# Refining a minibinder against a bacterial HEAT repeat protein

The starting design was a 74-residue minibinder of four helices, set against a bacterial HEAT repeat protein. Its first two helices lay against the target's N-terminal end, with the first also reaching the middle of the chain, while the third and fourth met the later repeats. Every structure and binding outcome here was computed, and none was measured.

Target sequence: MRAVTAALATVDVASPAVEDAALVLANVCRVAPGQCAALEAALGHGRASVRRAAAGAVGRVGEAAVPLLPRLVPMLQDEEDVAGAALESLGALASLAPGVATPALLEQVRTVEGARLYLALTALRSLVEDARRKGAPLPALPGLEASLHRAVKEGEPAIRVEALTLLGLTGPASPDVLERVSGRLQDTNPSVAACAAVALLRLDASSPAVVALLEFQLRAVEAPEQQEAALSALEDVELATLSRVKEMLRRVTDTSSGPGRDSVRRLLERLP

Starting binder: MTREEFRDIQRRMRRFMFFDPEFANERLRRYYRILMEFANPEQRREFRRFFRRHLLPYLNERIDPRLGFRFLRL

Here is the predicted structure of the unmutated complex.
């Protein structure tokens, strides 16, 4: 047993042998696509710990697991840990089979709360981000806007962040969306406020308030949580969106000192 | 540390944020020590990015701020 594996075992009470067996089955499926039967059988095992391990392992198989994705969908109704693992695997493979994954993820976002809602949102975000990187059209996302508005209003901080990010990525830039996102510029959580600002940049709805919020956070050298919120929100933004704050980034780089300045300069350096 | 072990830590840490804060912080401290001992510089950079993307919203709310800043400086 590797020293890392032994150290990981001291953190969790999970059964390492079951998880190791599921990884072996996943590796077999990955290298020999016609030999996924054992992994698929484990998805239906009588013990939840086995189903959880198998469901989590599916996401590690890659493209060979695409035929198994329909089998994961009903597992979203299993015990919480099993459903979470199934959801993580569905999210990891969603871009390979959006026709199967997208409806299941949308239903989860509409109906679940807490950790499952967070996982479903991160999965949808990954799917949307992948489509945008490829220049592909976004899949149909019926009912998502309403679910995102609820998540922004009622969700925990990470859920509010994911929902705002999705609103910015998917739009539309309607008055209703713009009003609700703009209201989150006043959110007391710095990460939520920063993500609202970035969402407005993505929707091509920048304003002096958007720029002022991000500049305030980036300049907050004595409040590193403010700086990290803005840097994190801007880190994965497309160049066209980032360019809308180019002058602000230049201003901060040229006129500030102390922590975070090099990170802002690196963002600026991404722009022509 | 292997790619799979590193990703497994990330998966486990995302789930801890939905547990009781005392339990979550106890587990995060153990994972910080594991990352300090076994993660290479490239994995440390990748983990700081992961932390910013997924865990930062909980800084000062569920995560002990001192522990959170240790991860940000990993």
């Amino acid at each position: 047993m590797r020293a890392v594996t032994a150290a990981l075992a001291t953190v969790d009470v999970a059964s390492p042998a079951v998880e190791d067996a599921a990884l072996v089955l996943a590796n077999v499926c990955r290298v020999a696509p016609g030999q996924c039967a054992a992994l698929e059988a484990a998805l239906g095992h009588g013990r939840a710990s086995v189903r959880r391990a198998a469901a989590g392992a599916v996401g590690r198989v890659g493209e060979a697991a695409v035929p198994l994705l329909p089998r994961l969908v009903p597992m979203l109704q299993d015990e919480e840990d099993v459903a979470g693992a199934a959801l993580e695997s569905l999210g990891a493979l969603a871009s390979l089979a959006p026709g199967v994954a997208t409806p299941a993820l949308l239903e989860q976002v509409r109906t679940v709360e807490g950790a499952r809602l967070y996982l479903a949102l991160t999965a949808l975000r990954s799917l949307v981000e992948d489509a945008r990187r490829k220049g592909a059209p976004l899949p149909a996302l019926p009912g998502l806007e309403a679910s995102l508005h609820r998540a922004v209003k009622e969700g925990e901080p990470a859920i509010r962040v994911e929902a705002l990010t999705l609103l910015g990525l998917t739009g539309p830039a309607s008055p209703d969306v713009l009003e609700r996102v703009s209201g989150r510029l006043q959110d007391t959580n710095p990460s939520v406020a920063a993500c609202a600002a970035v969402a407005l940049l993505r929707l091509d709805a920048s304003s002096p308030a958007v720029v002022a919020l991000l500049e305030f956070q980036l300049r907050a050298v004595e409040a590193p949580e403010q700086q990290e919120a803005a840097l994190s929100a801007l880190e994965d933004v497309e160049l066209a969106t980032l360019s809308r704050v180019k002058e602000m980034l230049r201003r901060v780089t040229d006129t500030s000192s102390g922590p975070g300045r090099d990170s802002v300069r690196r963002l600026l350096e991404r722009l022509p | 540390m292997t790619r799979e072990e590193f990703r497994d830590i990330q998966r486990r840490m995302r789930r801890f944020m939905f547990f009781d804060p005392e339990f979550a912080n106890e587990r995060l401290r153990r994972y910080y020590r594991i990352l300090m001992e076994f993660a290479n510089p490239e994995q440390r950079r990748e983990f700081r990015r992961f932390f910013r993307r997924h865990l930062l919203p909980y800084l000062n709310e569920r995560i002990d701020p001192r522990l959170g800043f240790r991860f940000l400086r990993l």

Each design made substitutions in the parent sequence, meaning the best binder up to that point, and was compared with it.

## 1. E4D

Binder Glu4, in helix 1, packed against target Arg60 and formed a salt bridge with it. Relative to the parent sequence, E4D was predicted to bind better, and it was kept.

The shorter aspartate only grazed that arginine, and binder Tyr31 lost its hydrogen bond to target Asp12. These losses did not explain the gain, but suggested that the salt bridge was dispensable.

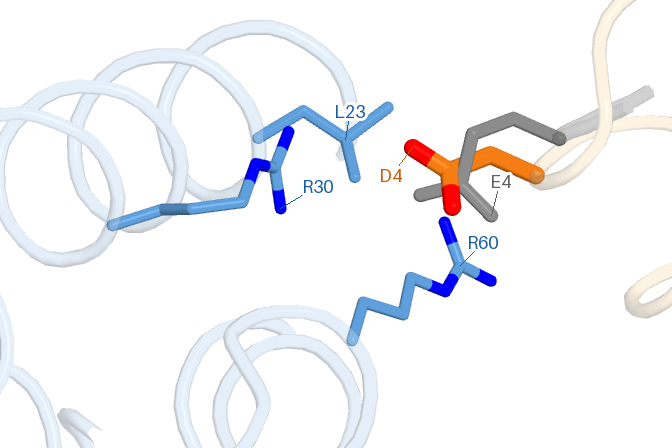
E4D near target Leu23, Arg30 and Arg60, with the old side chain gray, the new one orange and target residues blue. In every panel, a dashed line is a polar contact in that particular model; only those that persist from model to model count as bonds in the text.

## 2. I9L, F38Y and F69R

Binder Ile9 (helix 1) rested on target Leu8, Phe38 (helix 2) on target Ala3 and Val4, and Phe69 (helix 4) on target Pro224. The three substitutions tightened the predicted grip and were all carried forward.

Tyr38 preserved the aromatic packing, while Leu9 and Arg69 only brushed their partners. Binder Tyr31 regained its hydrogen bond, and binder Arg52 added a salt bridge to target Glu235. These bonds may have helped, though no single substitution could be credited.

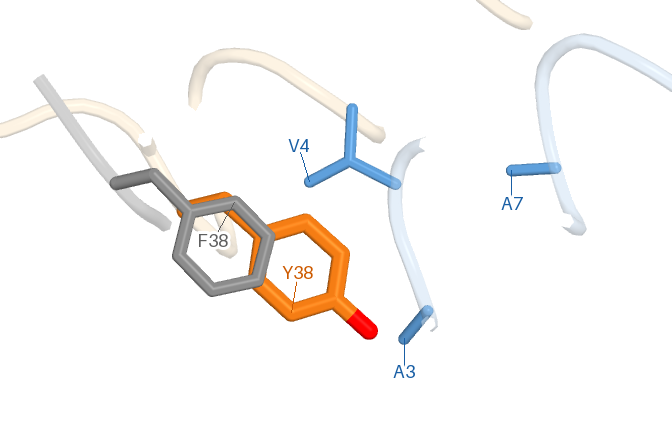
F38Y beside target Ala3, Val4 and Ala7.

## 3. F6L

Binder Phe6, in helix 1, had no lasting contact with the target. F6L was expected to make a tighter binder and joined the parent sequence.

Leucine made no lasting contact either, so any benefit was presumably indirect, perhaps through the packing of the binder's own helices.

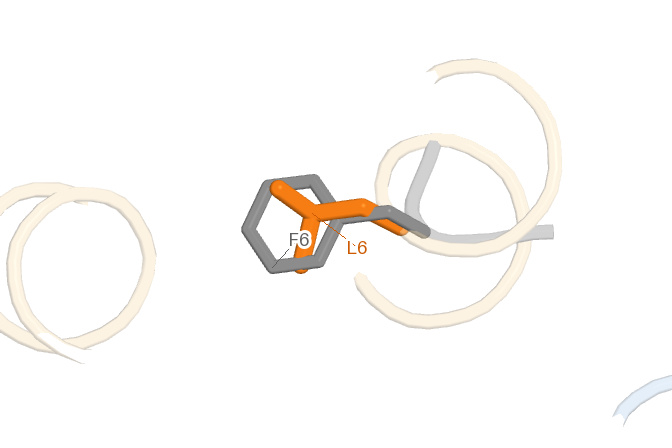
F6L, with no target residue near enough to show.

## 4. R27K and L56Y

In helix 2, binder Arg27 packed on target Val11, hydrogen-bonded to its backbone and paired with target Asp12. In helix 3, binder Leu56 lay against target Glu228. The doubly substituted form was predicted to grip far less tightly and was dropped.

It could not be placed reliably on the target. Lysine offers fewer hydrogen bonds than arginine, and tyrosine needs more room than leucine, so either could have been responsible.

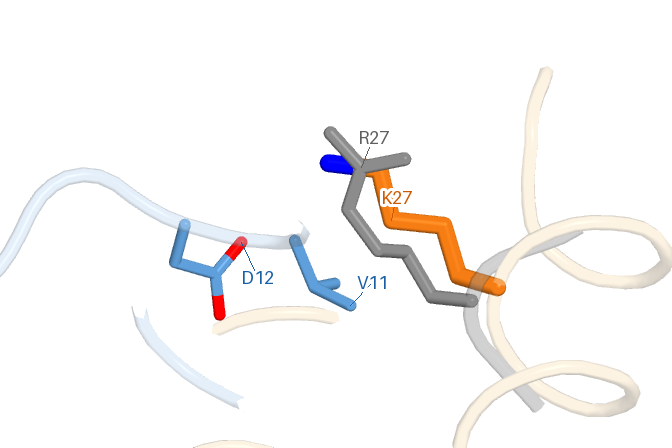
R27K near target Val11 and Asp12, overlaid on the parent's pose.

## 5. R30A, Y58F and L59I

Binder Arg30 (helix 2) touched target Val11, Tyr58 (helix 3) covered target Pro157 and Ala158, and Leu59, in the following loop, met target Glu225. This design was predicted to bind much worse than its parent and was discarded.

Ala30 still reached target Val11, but Phe58 kept only target Ala158, and Ile59 scarcely met the glutamate. Binder Arg53 traded its salt bridge with target Glu162 for one with Asp236, suggesting that helix 3 had shifted unfavorably.

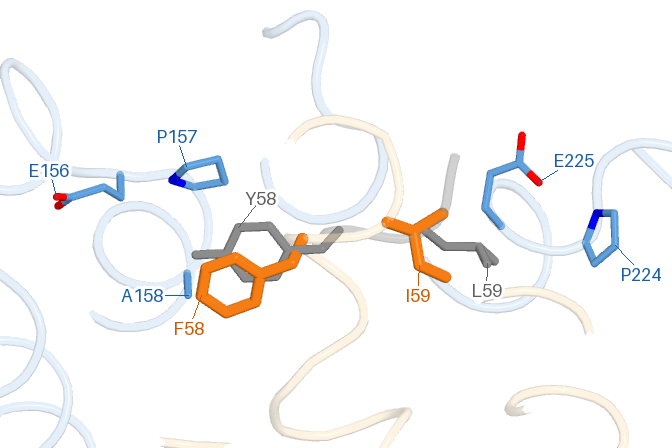
Y58F and L59I with target Glu156, Pro157, Ala158, Pro224 and Glu225.

## 6. R11Y and R30W

Binder Arg11, in helix 1, packed on target Glu88 near the like-charged target Arg52, while binder Arg30 touched target Val11. Making both aromatic loosened the modelled grip, and the parent stayed.

Both rings retained the packing partners, but binder Arg53 lost its salt bridge to target Glu162. Neither removing a charge repulsion nor gaining polar contacts elsewhere appeared sufficient to compensate.

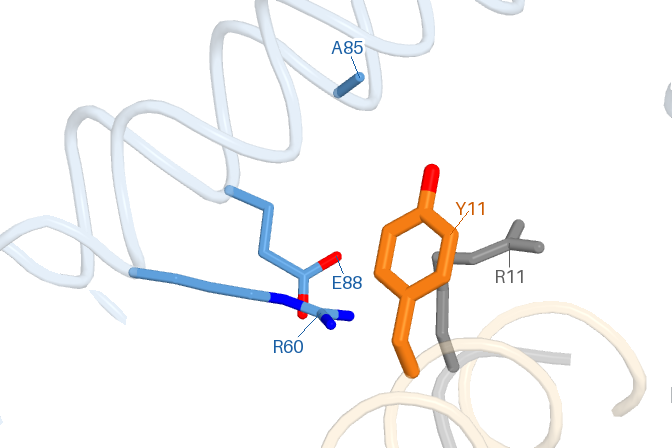
R11Y among target Arg60, Ala85 and Glu88.

## 7. E5L, R14A and Y58R

In helix 1, binder Glu5 touched target Val4, and Arg14 paired with target Glu88 while packing on target Tyr118 and Leu119. Binder Tyr58 covered target Pro157 and Ala158. Together, the substitutions were predicted to make a far looser binder, which was set aside.

Leu5 just grazed target Thr5, Ala14 kept only a trace of contact with target Tyr118, and Arg58 lost target Pro157. Weaker contact at all three sites plausibly added up.

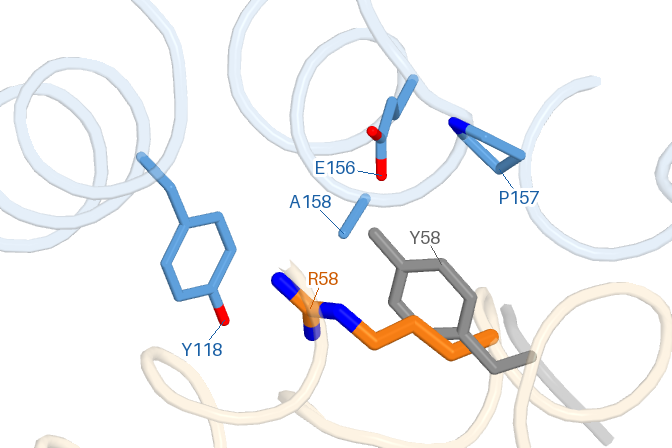
Y58R beside target Tyr118, Glu156, Pro157 and Ala158.

## 8. E5L and P57Y

Binder Glu5 lay against target Val4. Binder Pro57, in helix 3, nestled among target Pro157, Ala158 and Ser191, and its backbone hydrogen-bonded to target Asn189. This form was expected to hold the target far less tightly and was not kept.

No dependable binding arrangement emerged. A site fitted to proline's compact ring may not accommodate tyrosine, although E5L could also have contributed.

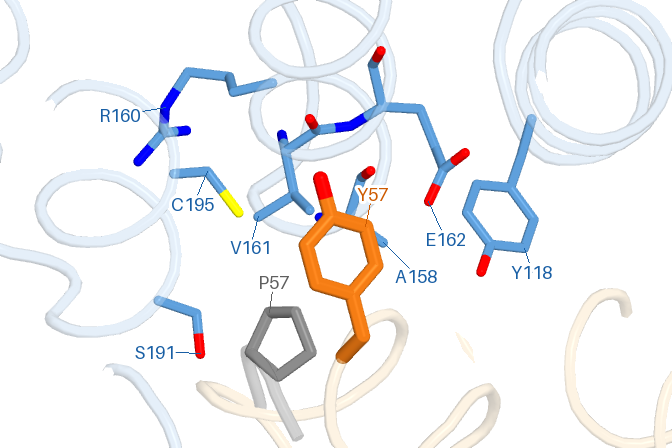
P57Y overlaid on the parent's pose, near target Tyr118, Ala158, Val161 and Ser191.

## 9. R30A and N60G

Binder Arg30 touched target Val11, and binder Asn60, in the loop after helix 3, packed against and hydrogen-bonded to target Glu225. The pair was predicted to improve binding, and both entered the parent sequence.

Ala30 maintained its contact, whereas Gly60 had no steady partner. Binder Phe19 newly packed on target Ala115, and binder Arg27 lost its hydrogen bond to the target backbone. Glycine may have eased the loop's turn, but its effect was not isolated. The tolerance of R30A here pointed toward Y58F or L59I as the trouble in design 5.

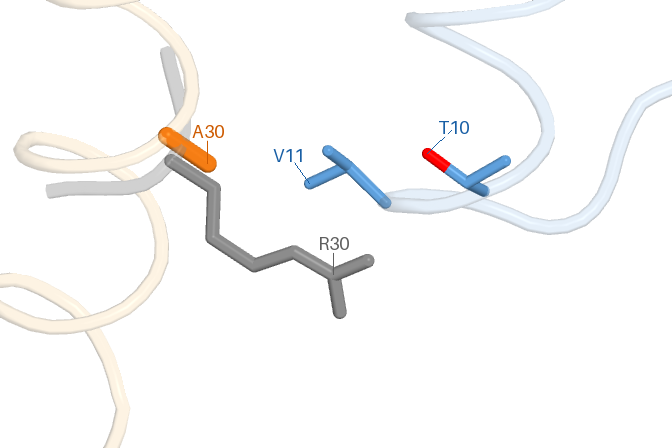
R30A next to target Thr10 and Val11.

## 10. L56I

Binder Leu56 packed on target Glu228 from helix 3. Exchanging it for its isomer sharply loosened the predicted grip, so leucine stayed.

The complex could no longer be modelled with confidence. Isoleucine branches closer to the backbone and suits helices less well, so shape probably mattered here beyond hydrophobicity.

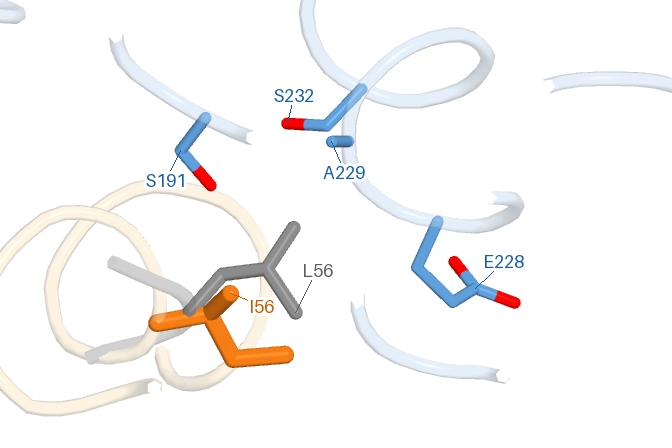
L56I overlaid on the parent's pose, with target Ser191, Glu228, Ala229 and Ser232.

## 11. P57V and R69Q

Binder Pro57 contacted target Pro157, Ala158, Val161, Asn189 and Ser191, while binder Arg69 now rested on target Pro224. These substitutions were expected to produce a much looser binder and were rejected.

Its position on the target was uncertain. Valine is near proline's size but lacks its backbone constraint. Together with design 8, this hinted that the ring itself mattered, though neither design changed it alone.

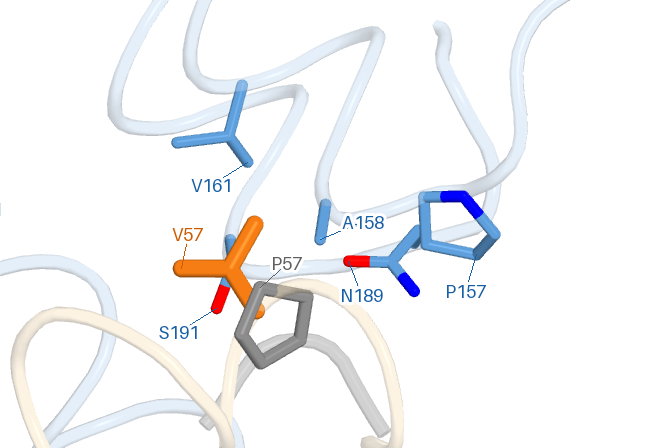
P57V overlaid on the parent's pose, among target Pro157, Ala158, Val161, Asn189 and Ser191.

## 12. F18M and R53K

Binder Phe18, in helix 1, packed among target Gly114, Ala115, Tyr118, Glu156 and Ile159. Binder Arg53, in helix 3, lay against the like-charged target Arg125 and paired with target Glu162. This form gripped far less tightly in the prediction and was abandoned.

Met18 retained only target Ala115 and Tyr118, and Lys53 found no consistent partner. Preserving hydrophobicity and charge apparently could not replace the broad, flat ends of the original side chains.

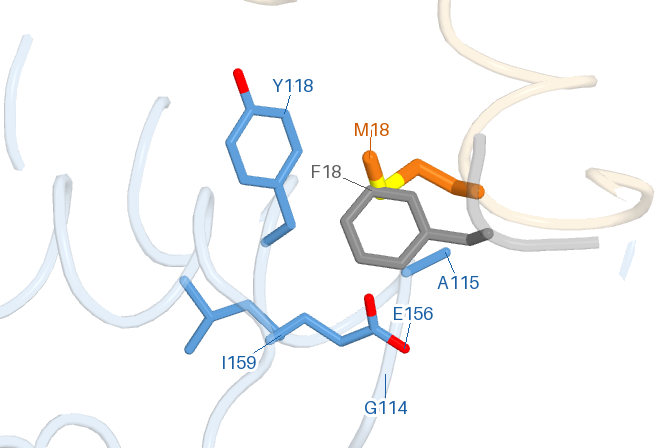
F18M among target Gly114, Ala115, Tyr118, Glu156 and Ile159.

## 13. E5I and Y58R

Binder Glu5 now formed a salt bridge with target Arg2 besides touching target Val4, and binder Tyr58 still covered target Pro157 and Ala158. The design was computed to bind far worse than the parent sequence, which remained unchanged.

No trustworthy pose was found. Isoleucine cannot pair with arginine, and a flexible, charged side chain seems a poor cover for proline and alanine, but the two effects were not separated.

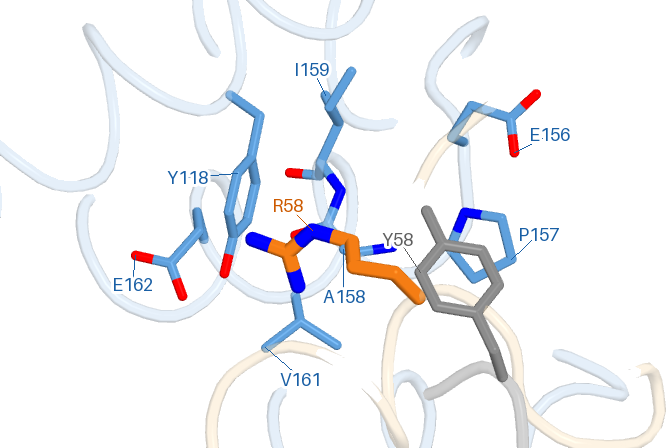
Y58R overlaid on the parent's pose, near target Tyr118, Glu156, Pro157 and Ala158.

## 14. R52N

Binder Arg52, in helix 3, bridged target Glu228 and Glu235, and met target Ser232 through packing and a backbone hydrogen bond. R52N greatly loosened the computed grip and was not adopted.

Asparagine touched and hydrogen-bonded to target Glu228 alone, and binder Phe18 also lost some packing. A short, neutral side chain seemingly could not serve this acidic patch.

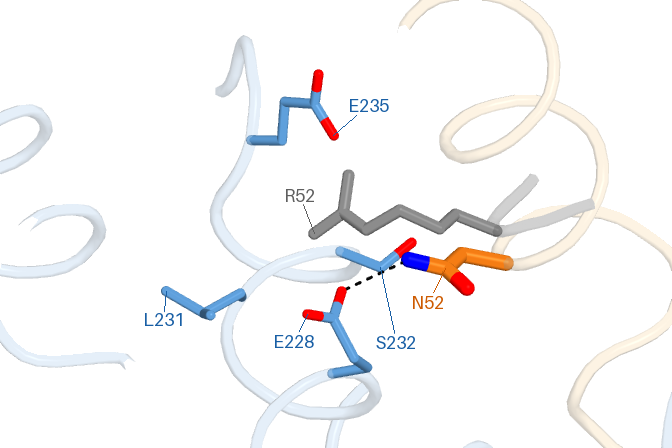
R52N with target Glu228, Leu231, Ser232 and Glu235.

## 15. L56A, R62L and R69W

Binder Leu56 packed on target Glu228, Arg62 in the loop paired with target Glu156, and Arg69 rested on target Pro224. The combination was predicted to make a far looser binder and was discarded.

The model gave no convincing placement. Alanine offers less packing surface, and the other substitutions removed positive charges near target glutamates. Any of these could have contributed.

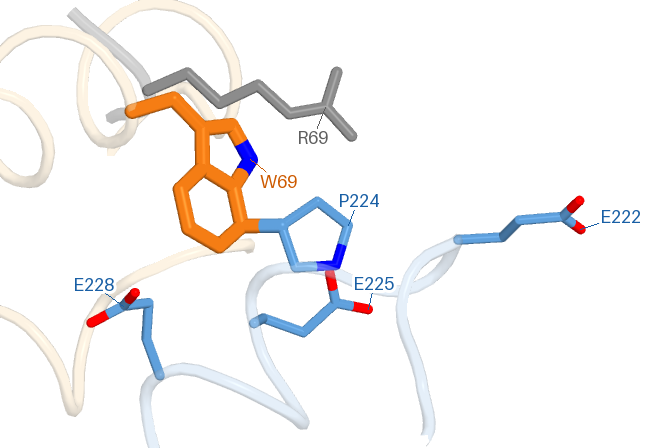
R69W overlaid on the parent's pose, near target Glu222, Pro224, Glu225 and Glu228.

## The resulting binder

Design 9 was the best overall, carrying E4D, F6L, I9L, R30A, F38Y, N60G and F69R. It was predicted to bind far better than the starting design, with a confidently modelled interface.

Final binder: MTRDELRDLQRRMRRFMFFDPEFANERLRAYYRILMEYANPEQRREFRRFFRRHLLPYLGERIDPRLGRRFLRL

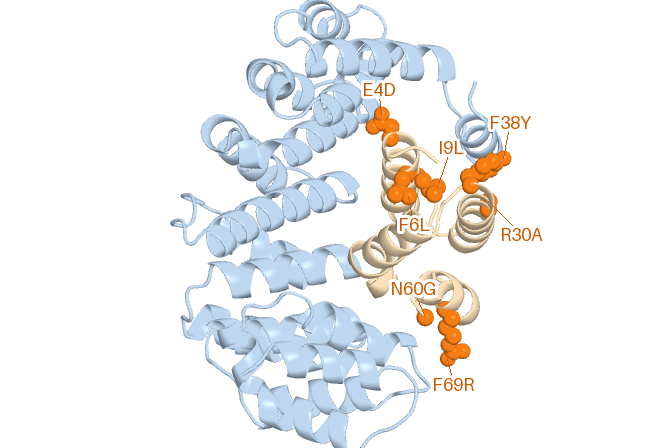
The final complex, with the target pale blue, the binder pale orange and substituted side chains as orange spheres.

## What this target wants

At the target's N-terminal end, the predictions favored nonpolar packing by binder Ala30, Tyr31, Ile34 and Tyr38, flanked by salt bridges from binder Glu5, Arg12 and Arg27. In the middle, they favored a broad aromatic ring at binder position 18, against target Tyr118 and Ile159.

Helix 3 appeared least forgiving. The clearest preferences, from single substitutions, were a long, positive arginine at binder position 52 for target Glu228 and Glu235, and leucine at 56. Combined substitutions also supported keeping binder Arg53 for target Glu162, and binder Pro57 and Tyr58 over target Pro157 and Ala158.

The predictions argued against shortening the helix 3 arginine at 52, making binder Glu5 hydrophobic, or assuming that similar side chains were interchangeable at closely fitted sites. Predicted gains came from positions with few target contacts or none, while the helix 3 side chains stayed intact.